# Editing a minibinder against a fungal NAD(P)-binding protein

The surface this binder covered was a short, largely hydrophobic helix and the loops around it. The helix displayed a tryptophan, a phenylalanine and a histidine among smaller alanines and a valine. The loops added a proline, more aromatic rings and several polar groups.

The target was an NAD(P)-binding domain-containing protein from Hypocreales, and the sequence used may be one domain of it: MHIFISGATGRNGRIALDNALSRNHTVTVLTRNPSSLPSNPNLTIIQGSPSSQQDVQTALSTPSPPSSILITLNQRRTSDNPFAPLSPDSPPDLLASTTRVLLAAIAATPFAHPPKIVLNSIFGARESWKNLSWAFRAVLDHSTMKYAVKDHNNTDVLIRESGVPFVLARAPRLTDGPAAKVKVWPENGQGCGWNVTMSRESLGAWLITAAESNEWDGKSPVLTN

The starting design was a helical minibinder of 63 residues: MSAEDRRLLEELYEAYIEPADLQEELTPEEREEVSRIVNTPDKNLRRVIERLQRILRRVRRRR

All structures here were computed, so every effect on binding is a prediction rather than a measurement. In each round, a script edited the best design so far, called the current lead.

In the starting model, the binder's first helix ran from target F83 and H142 across to R173 and N195. Its second helix and the following loop lay against target S133, W134, A135 and W194.

## Round 1: I17→Q

Binder I17, in the first helix, rested on target F136 and made backbone hydrogen bonds to R173 and N195. With glutamine there, predicted binding was essentially unchanged, and the starting design remained the current lead.

Q17 kept only a contact with target R173, while binder L12 gained contacts with target A135 and V139. Gains elsewhere may have offset the losses.

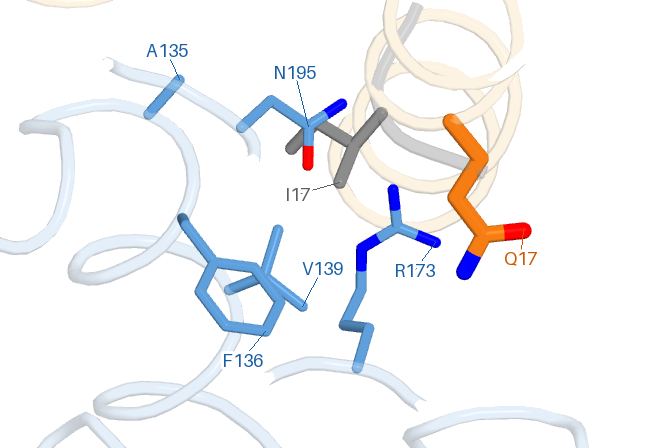
I17→Q near target A135, F136, V139, R173 and N195, with the old side chain gray, the new one orange and target residues blue. Here and below, any dashes link polar atoms that lie close in one sampled model; the discussion ignores those that don't recur across predictions.

## Round 2: Y13→I

Isoleucine replaced a first-helix tyrosine that touched target P82, V139 and R173. The variant was predicted to bind much more weakly and was dropped.

It could not be placed reliably on the target. A plausible reading is that isoleucine lacked the reach and flat surface with which tyrosine bridged the target's helix and loops.

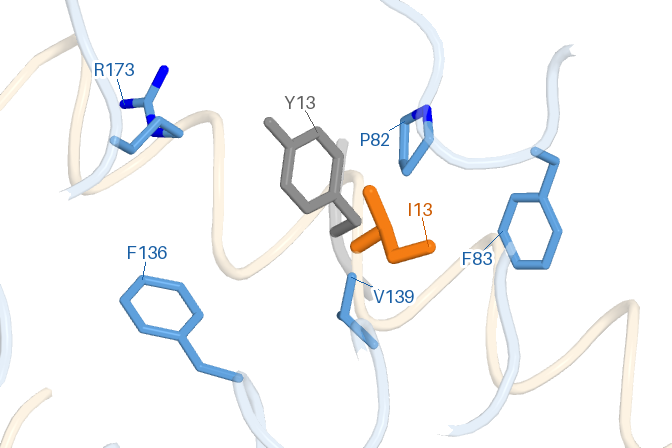
Y13→I among target P82, F83, F136, V139 and R173.

## Round 3: P41→W

Binder P41, in the loop after the second helix, lay against target W134. Changing it to tryptophan sharply reduced predicted binding, so proline stayed.

No dependable model of the complex emerged. Proline restricts the backbone and offers a compact ring that sits well against aromatic faces, and tryptophan may have sacrificed both properties.

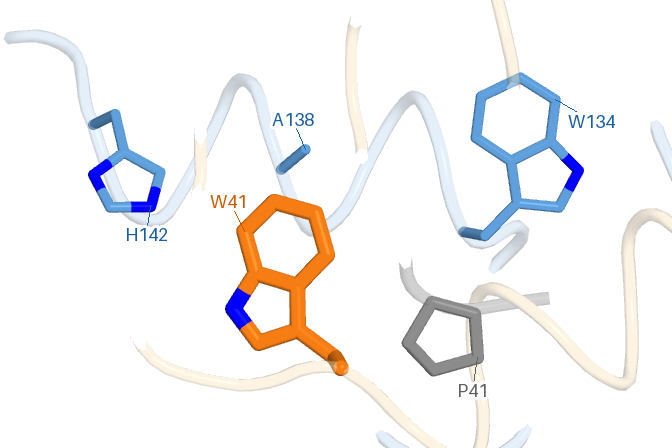
P41→W with target W134, A138 and H142.

## Round 4: Q23→T/V38→F

Q23, in the binder's first helix, touched target W194 and hydrogen-bonded to the backbone of N195. Binder V38, in the second helix, nestled among target S133, A135 and W194, with backbone-to-backbone hydrogen bonds to W134 and A135. The two edits were expected to hurt badly and were discarded.

The binder's placement became uncertain. Phenylalanine may have crowded the close backbone pairing, or threonine may have fallen short of glutamine's partners; the two effects could not be separated.

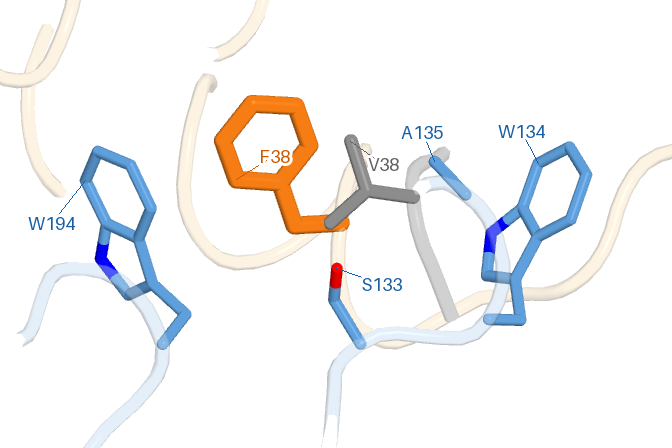
V38→F with target S133, W134, A135 and W194.

## Round 5: L9→T/P41→I

Binder L9, in the first helix, contacted target F83, A138 and H142, while binder P41 met target W134. With threonine and isoleucine in their places, predicted binding fell steeply, and the current lead stood.

There was no trustworthy arrangement to inspect. Threonine offers less hydrophobic surface than leucine, and isoleucine lacks proline's backbone constraint, so either could have contributed.

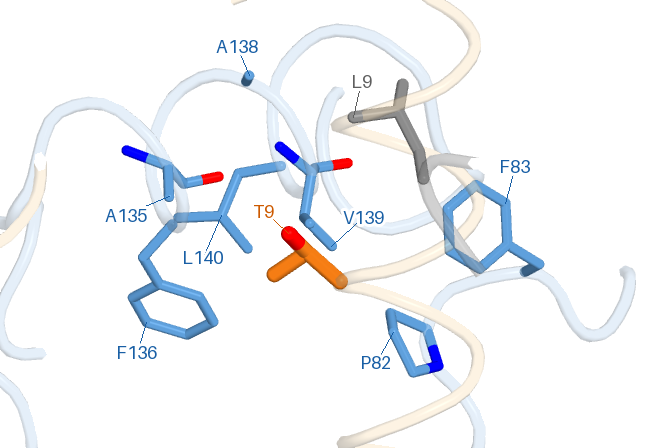
L9→T, overlaid on the earlier design's pose, near target residues including F83, A138 and V139.

## Round 6: Y13→W/Y16→P

Two first-helix tyrosines changed: Y13, which touched target P82, V139 and R173, and Y16, which only grazed target W194 and N195. This variant was predicted to bind far more weakly and was set aside.

The model settled on no convincing complex. Proline lacks the backbone NH that a helix uses for hydrogen bonding, making it a natural suspect, although the bulkier tryptophan may also have fitted poorly.

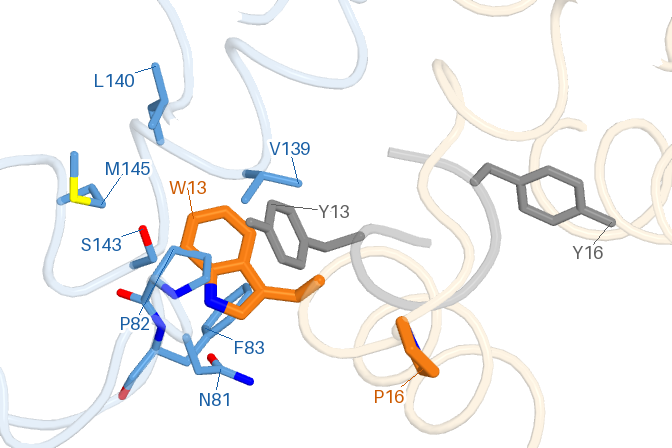
Y13→W/Y16→P, overlaid on the earlier design's pose, near target residues including P82, F83 and V139.

## Round 7: Y13→T/V34→Y

Threonine replaced binder Y13 at its contact with target P82, V139 and R173, and tyrosine replaced the second helix's V34, which leaned on target W194. Predicted binding was reduced, and neither edit was kept.

Y34 still met target W194, but T13 only brushed target F83 and V139. Binder E18 also lost its backbone hydrogen bond to target R173. The missing ring at position 13 seems the likelier cause, though it was not isolated.

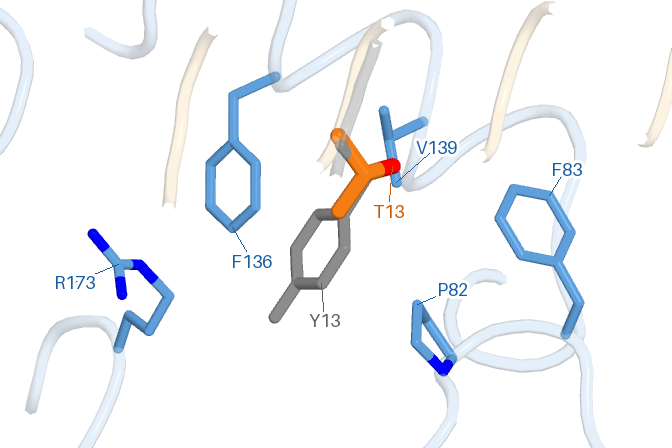
Y13→T with target P82, F83, F136, V139 and R173.

## Round 8: P41→I

The binder's loop proline, against target W134, became isoleucine again, this time alone. The design was predicted to bind much more weakly and was rejected.

Its position on the target was unresolved. This edit could therefore have accounted for round 5 without L9→T. Since tryptophan also fared badly, proline's shape or rigidity probably mattered more than hydrophobicity alone.

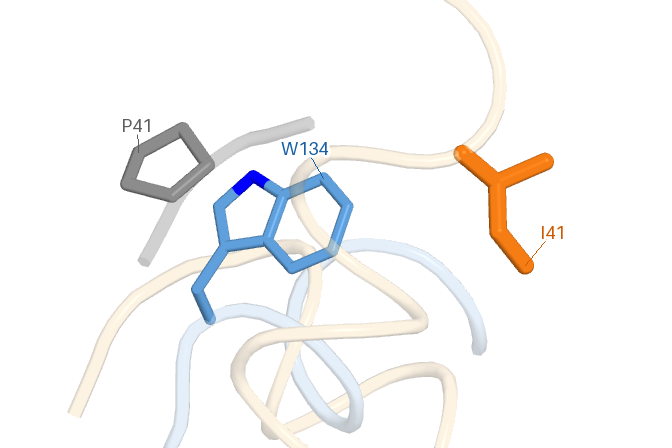
P41→I beside target W134, overlaid on the earlier design's pose.

## Round 9: N39→I

N39, at the end of the binder's second helix, touched target S133. Isoleucine there was expected to hurt severely, so asparagine remained.

No reliable interface was modelled. Asparagine is polar and accepts backbone shapes common at helix ends, whereas a hydrophobic side chain branching next to the backbone may have suited this spot poorly.

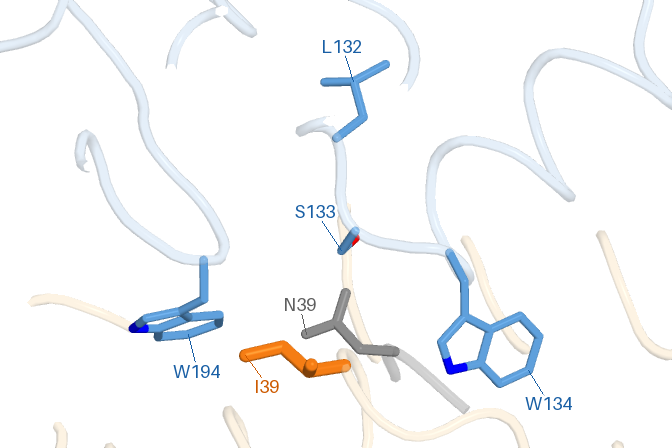
N39→I with target L132, S133, W134 and W194.

## Round 10: L9→Y

Tyrosine replaced the first-helix leucine lying against target F83, A138 and H142. The variant was predicted to bind much more tightly and became the current lead.

Y9 kept those contacts and added a hydrogen bond to target H142. Its ring probably preserved the hydrophobic fit while its hydroxyl supplied a partner for the histidine.

Other shifts may have contributed. Binder R6 hydrogen-bonded to the backbone of target F83, and binder L12 and Y16 settled against target V139 and F136, respectively. Some contacts disappeared, including that of binder Y13 with target R173.

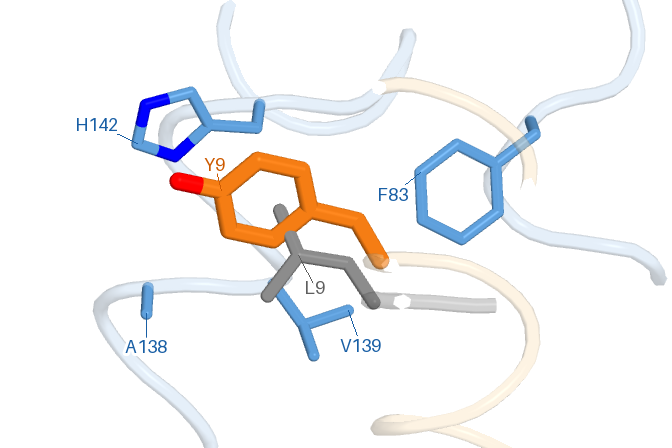
L9→Y among target F83, A138, V139 and H142.

## Round 11: L12→E/V38→L

Binder L12, in the first helix, now rested on target V139, and binder V38 still sat among target S133, A135 and W194. Substituting glutamate and leucine greatly reduced predicted binding, and the pair was dropped.

The complex could not be modelled with confidence. A charge beside a hydrophobic valine could be costly, as could a longer side chain where the backbones met, but neither was tested alone.

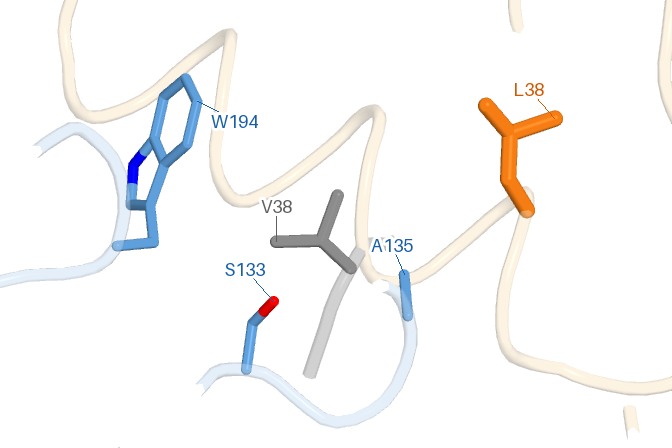
V38→L near target S133, A135 and W194, overlaid on the earlier design's pose.

## Round 12: D5→R/D21→E

Both edits fell in the binder's first helix, where D5 had no lasting target contact and D21 formed a salt bridge with target R173. Predicted binding improved, and both joined Y9 in the current lead.

R5 made no consistent contact either, and E21 only skimmed target R173. Binder Y16 gained a contact with target A135 but lost a hydrogen bond to the backbone of W194. These changes do not explain the gain, and neither edit can be credited alone.

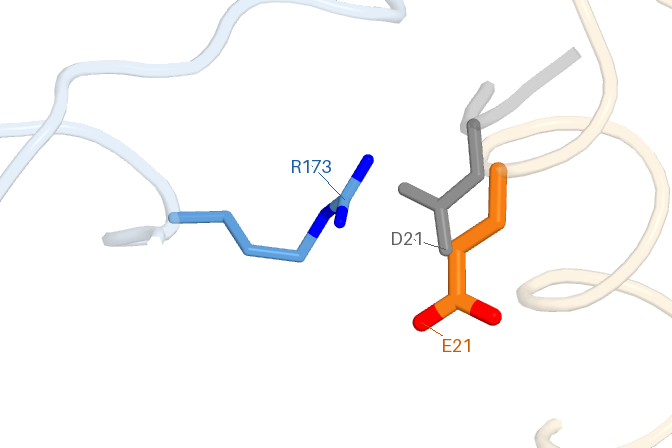
D21→E beside target R173.

## Round 13: E10→D

Binder E10, in the first helix, lay against target F83. Shortening it to aspartate was expected to hurt, so glutamate stayed.

D10 still touched target F83 and even added a hydrogen bond to N81, leaving the result unexplained by contacts. Aspartate's lower tendency to form helices is one possible cause.

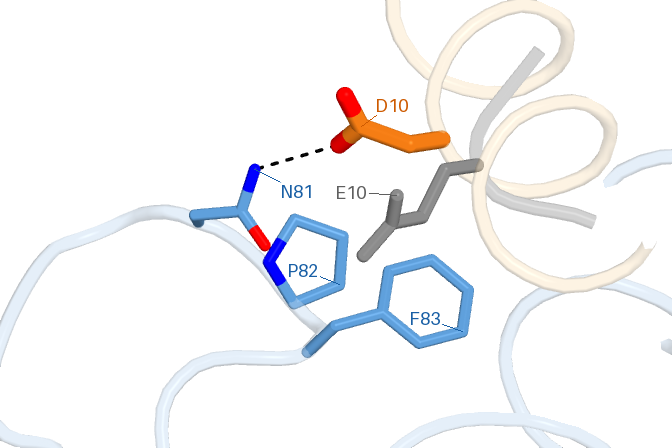
E10→D with target N81, P82 and F83.

## Round 14: I49→V

I49, in the binder's third helix, had no persistent contact with the target. The valine variant was predicted to bind more weakly and was not retained.

V49 also stayed clear of the target, although binder Y16 and A20 changed partners. Removing a methylene group may have loosened the binder's own packing, but the contacts offer no clear explanation.

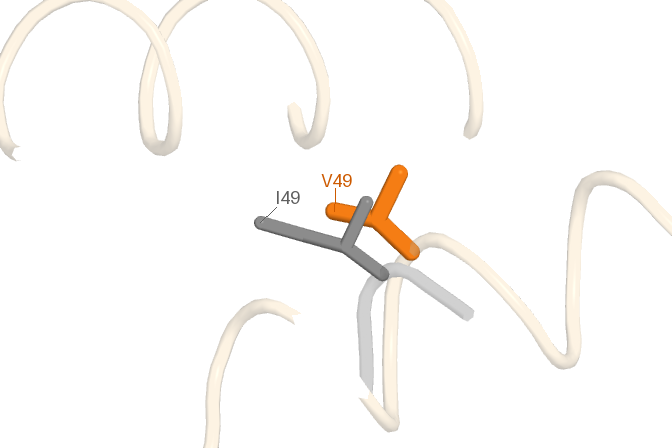
I49→V, with no target residue close enough to be drawn.

## Round 15: Y16→V/T40→I

Binder Y16 by now spanned target A135, F136 and W194, while T40, in the binder's loop, lightly touched target W134. With valine and isoleucine, predicted binding was reduced, and the current lead held.

V16 reached only target F136, and I40 remained at the fringe of target W134. Lost aromatic coverage at position 16 is the more visible explanation, though the loop edit may have played a part.

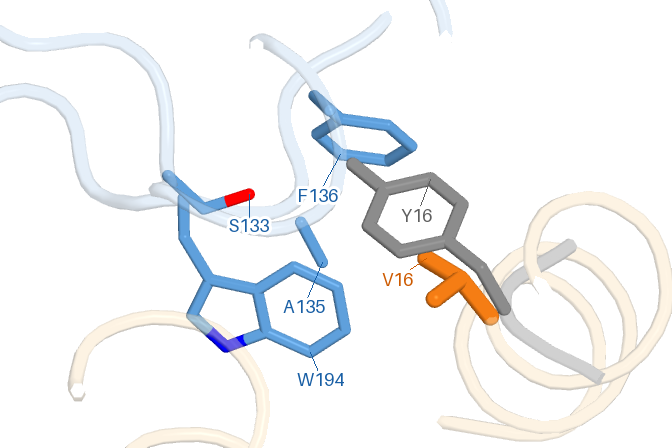
Y16→V with target S133, A135, F136 and W194.

## Round 16: Y13→M

In the current lead, binder Y13 contacted target P82, F83 and V139. Methionine there was expected to hurt and was not adopted.

M13 touched target F136 and V139 but gave up P82 and F83. Together with the isoleucine and threonine variants, this suggests that tyrosine's ring engaged that target loop better than the non-aromatic replacements did.

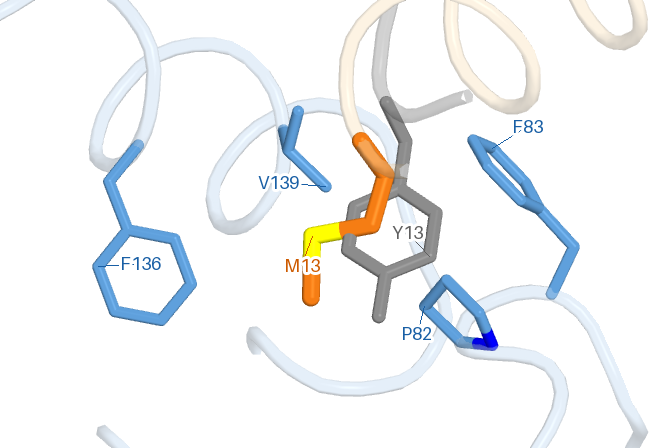
Y13→M among target P82, F83, F136 and V139.

## Round 17: N39→Q

Glutamine lengthened binder N39, which touched target S133, by one carbon. Predicted binding was about the same, and the current lead kept asparagine.

Q39 lay against target W194 instead. Compared with isoleucine, tried in an earlier design, this suggests that a polar amide or the absence of branching near the backbone mattered more than the exact partner.

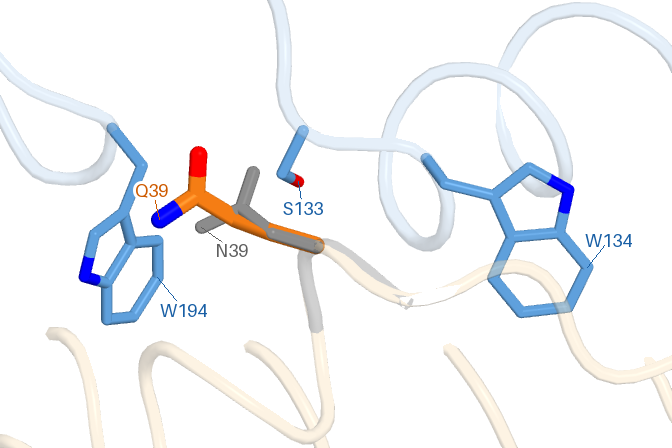
N39→Q with target S133, W134 and W194.

## Round 18: Y9→N/L12→I

Binder Y9 contacted target F83, A138 and H142, hydrogen-bonding to the last, and binder L12 touched target V139. With asparagine and isoleucine, the design was predicted to bind far more weakly and was discarded.

No credible placement was found. Asparagine can form hydrogen bonds but lacks tyrosine's reach and ring, which probably mattered, although a cost from L12→I cannot be excluded.

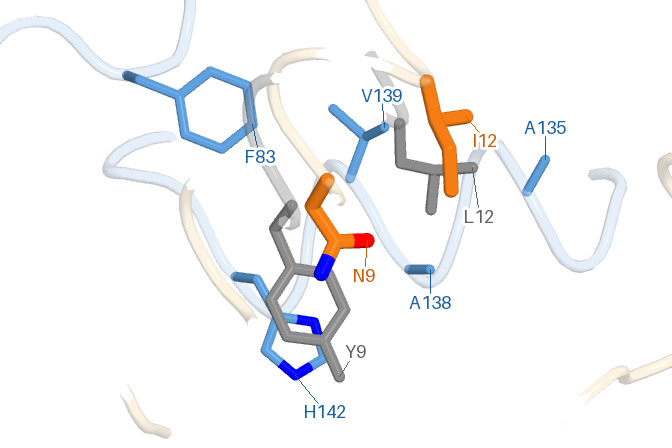
Y9→N/L12→I with target F83, A135, A138, V139 and H142.

## The final design: D5→R/L9→Y/D21→E

The best design came from round 12. It was predicted to bind much more tightly than the start, with a confidently modelled interface.

Final sequence: MSAERRRLYEELYEAYIEPAELQEELTPEEREEVSRIVNTPDKNLRRVIERLQRILRRVRRRR

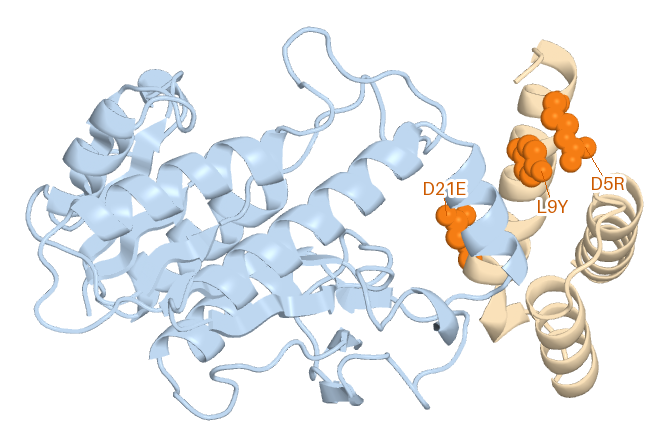
The final complex, with the target pale blue, the binder pale orange and the side chains changed by D5→R/L9→Y/D21→E as orange spheres.

## What this target wants from a binder

The predictions favored tyrosines along the binder's first helix. Y9 covered target F83 and A138 and hydrogen-bonded to H142, while binder Y13 bridged target P82, F83 and V139. Single edits supported both. Binder Y16 covered target A135, F136 and W194, though it was only changed in pairs.

Around target S133, W134 and W194, the models favored proline at binder position 41 and an amide side chain at 39. Compact valine appeared to suit the backbone pairing at position 38, on the evidence of paired edits. The predictions also preferred binder E10 to aspartate, I49 to valine, and R5 with E21 to the two aspartates, for reasons the contacts left unclear.

They argued against removing the first helix's aromatic rings, replacing the loop proline or putting isoleucine at binder position 39. More tentatively, they disfavored extra bulk at 38, a negative charge at 12 and a proline within the helix at 16.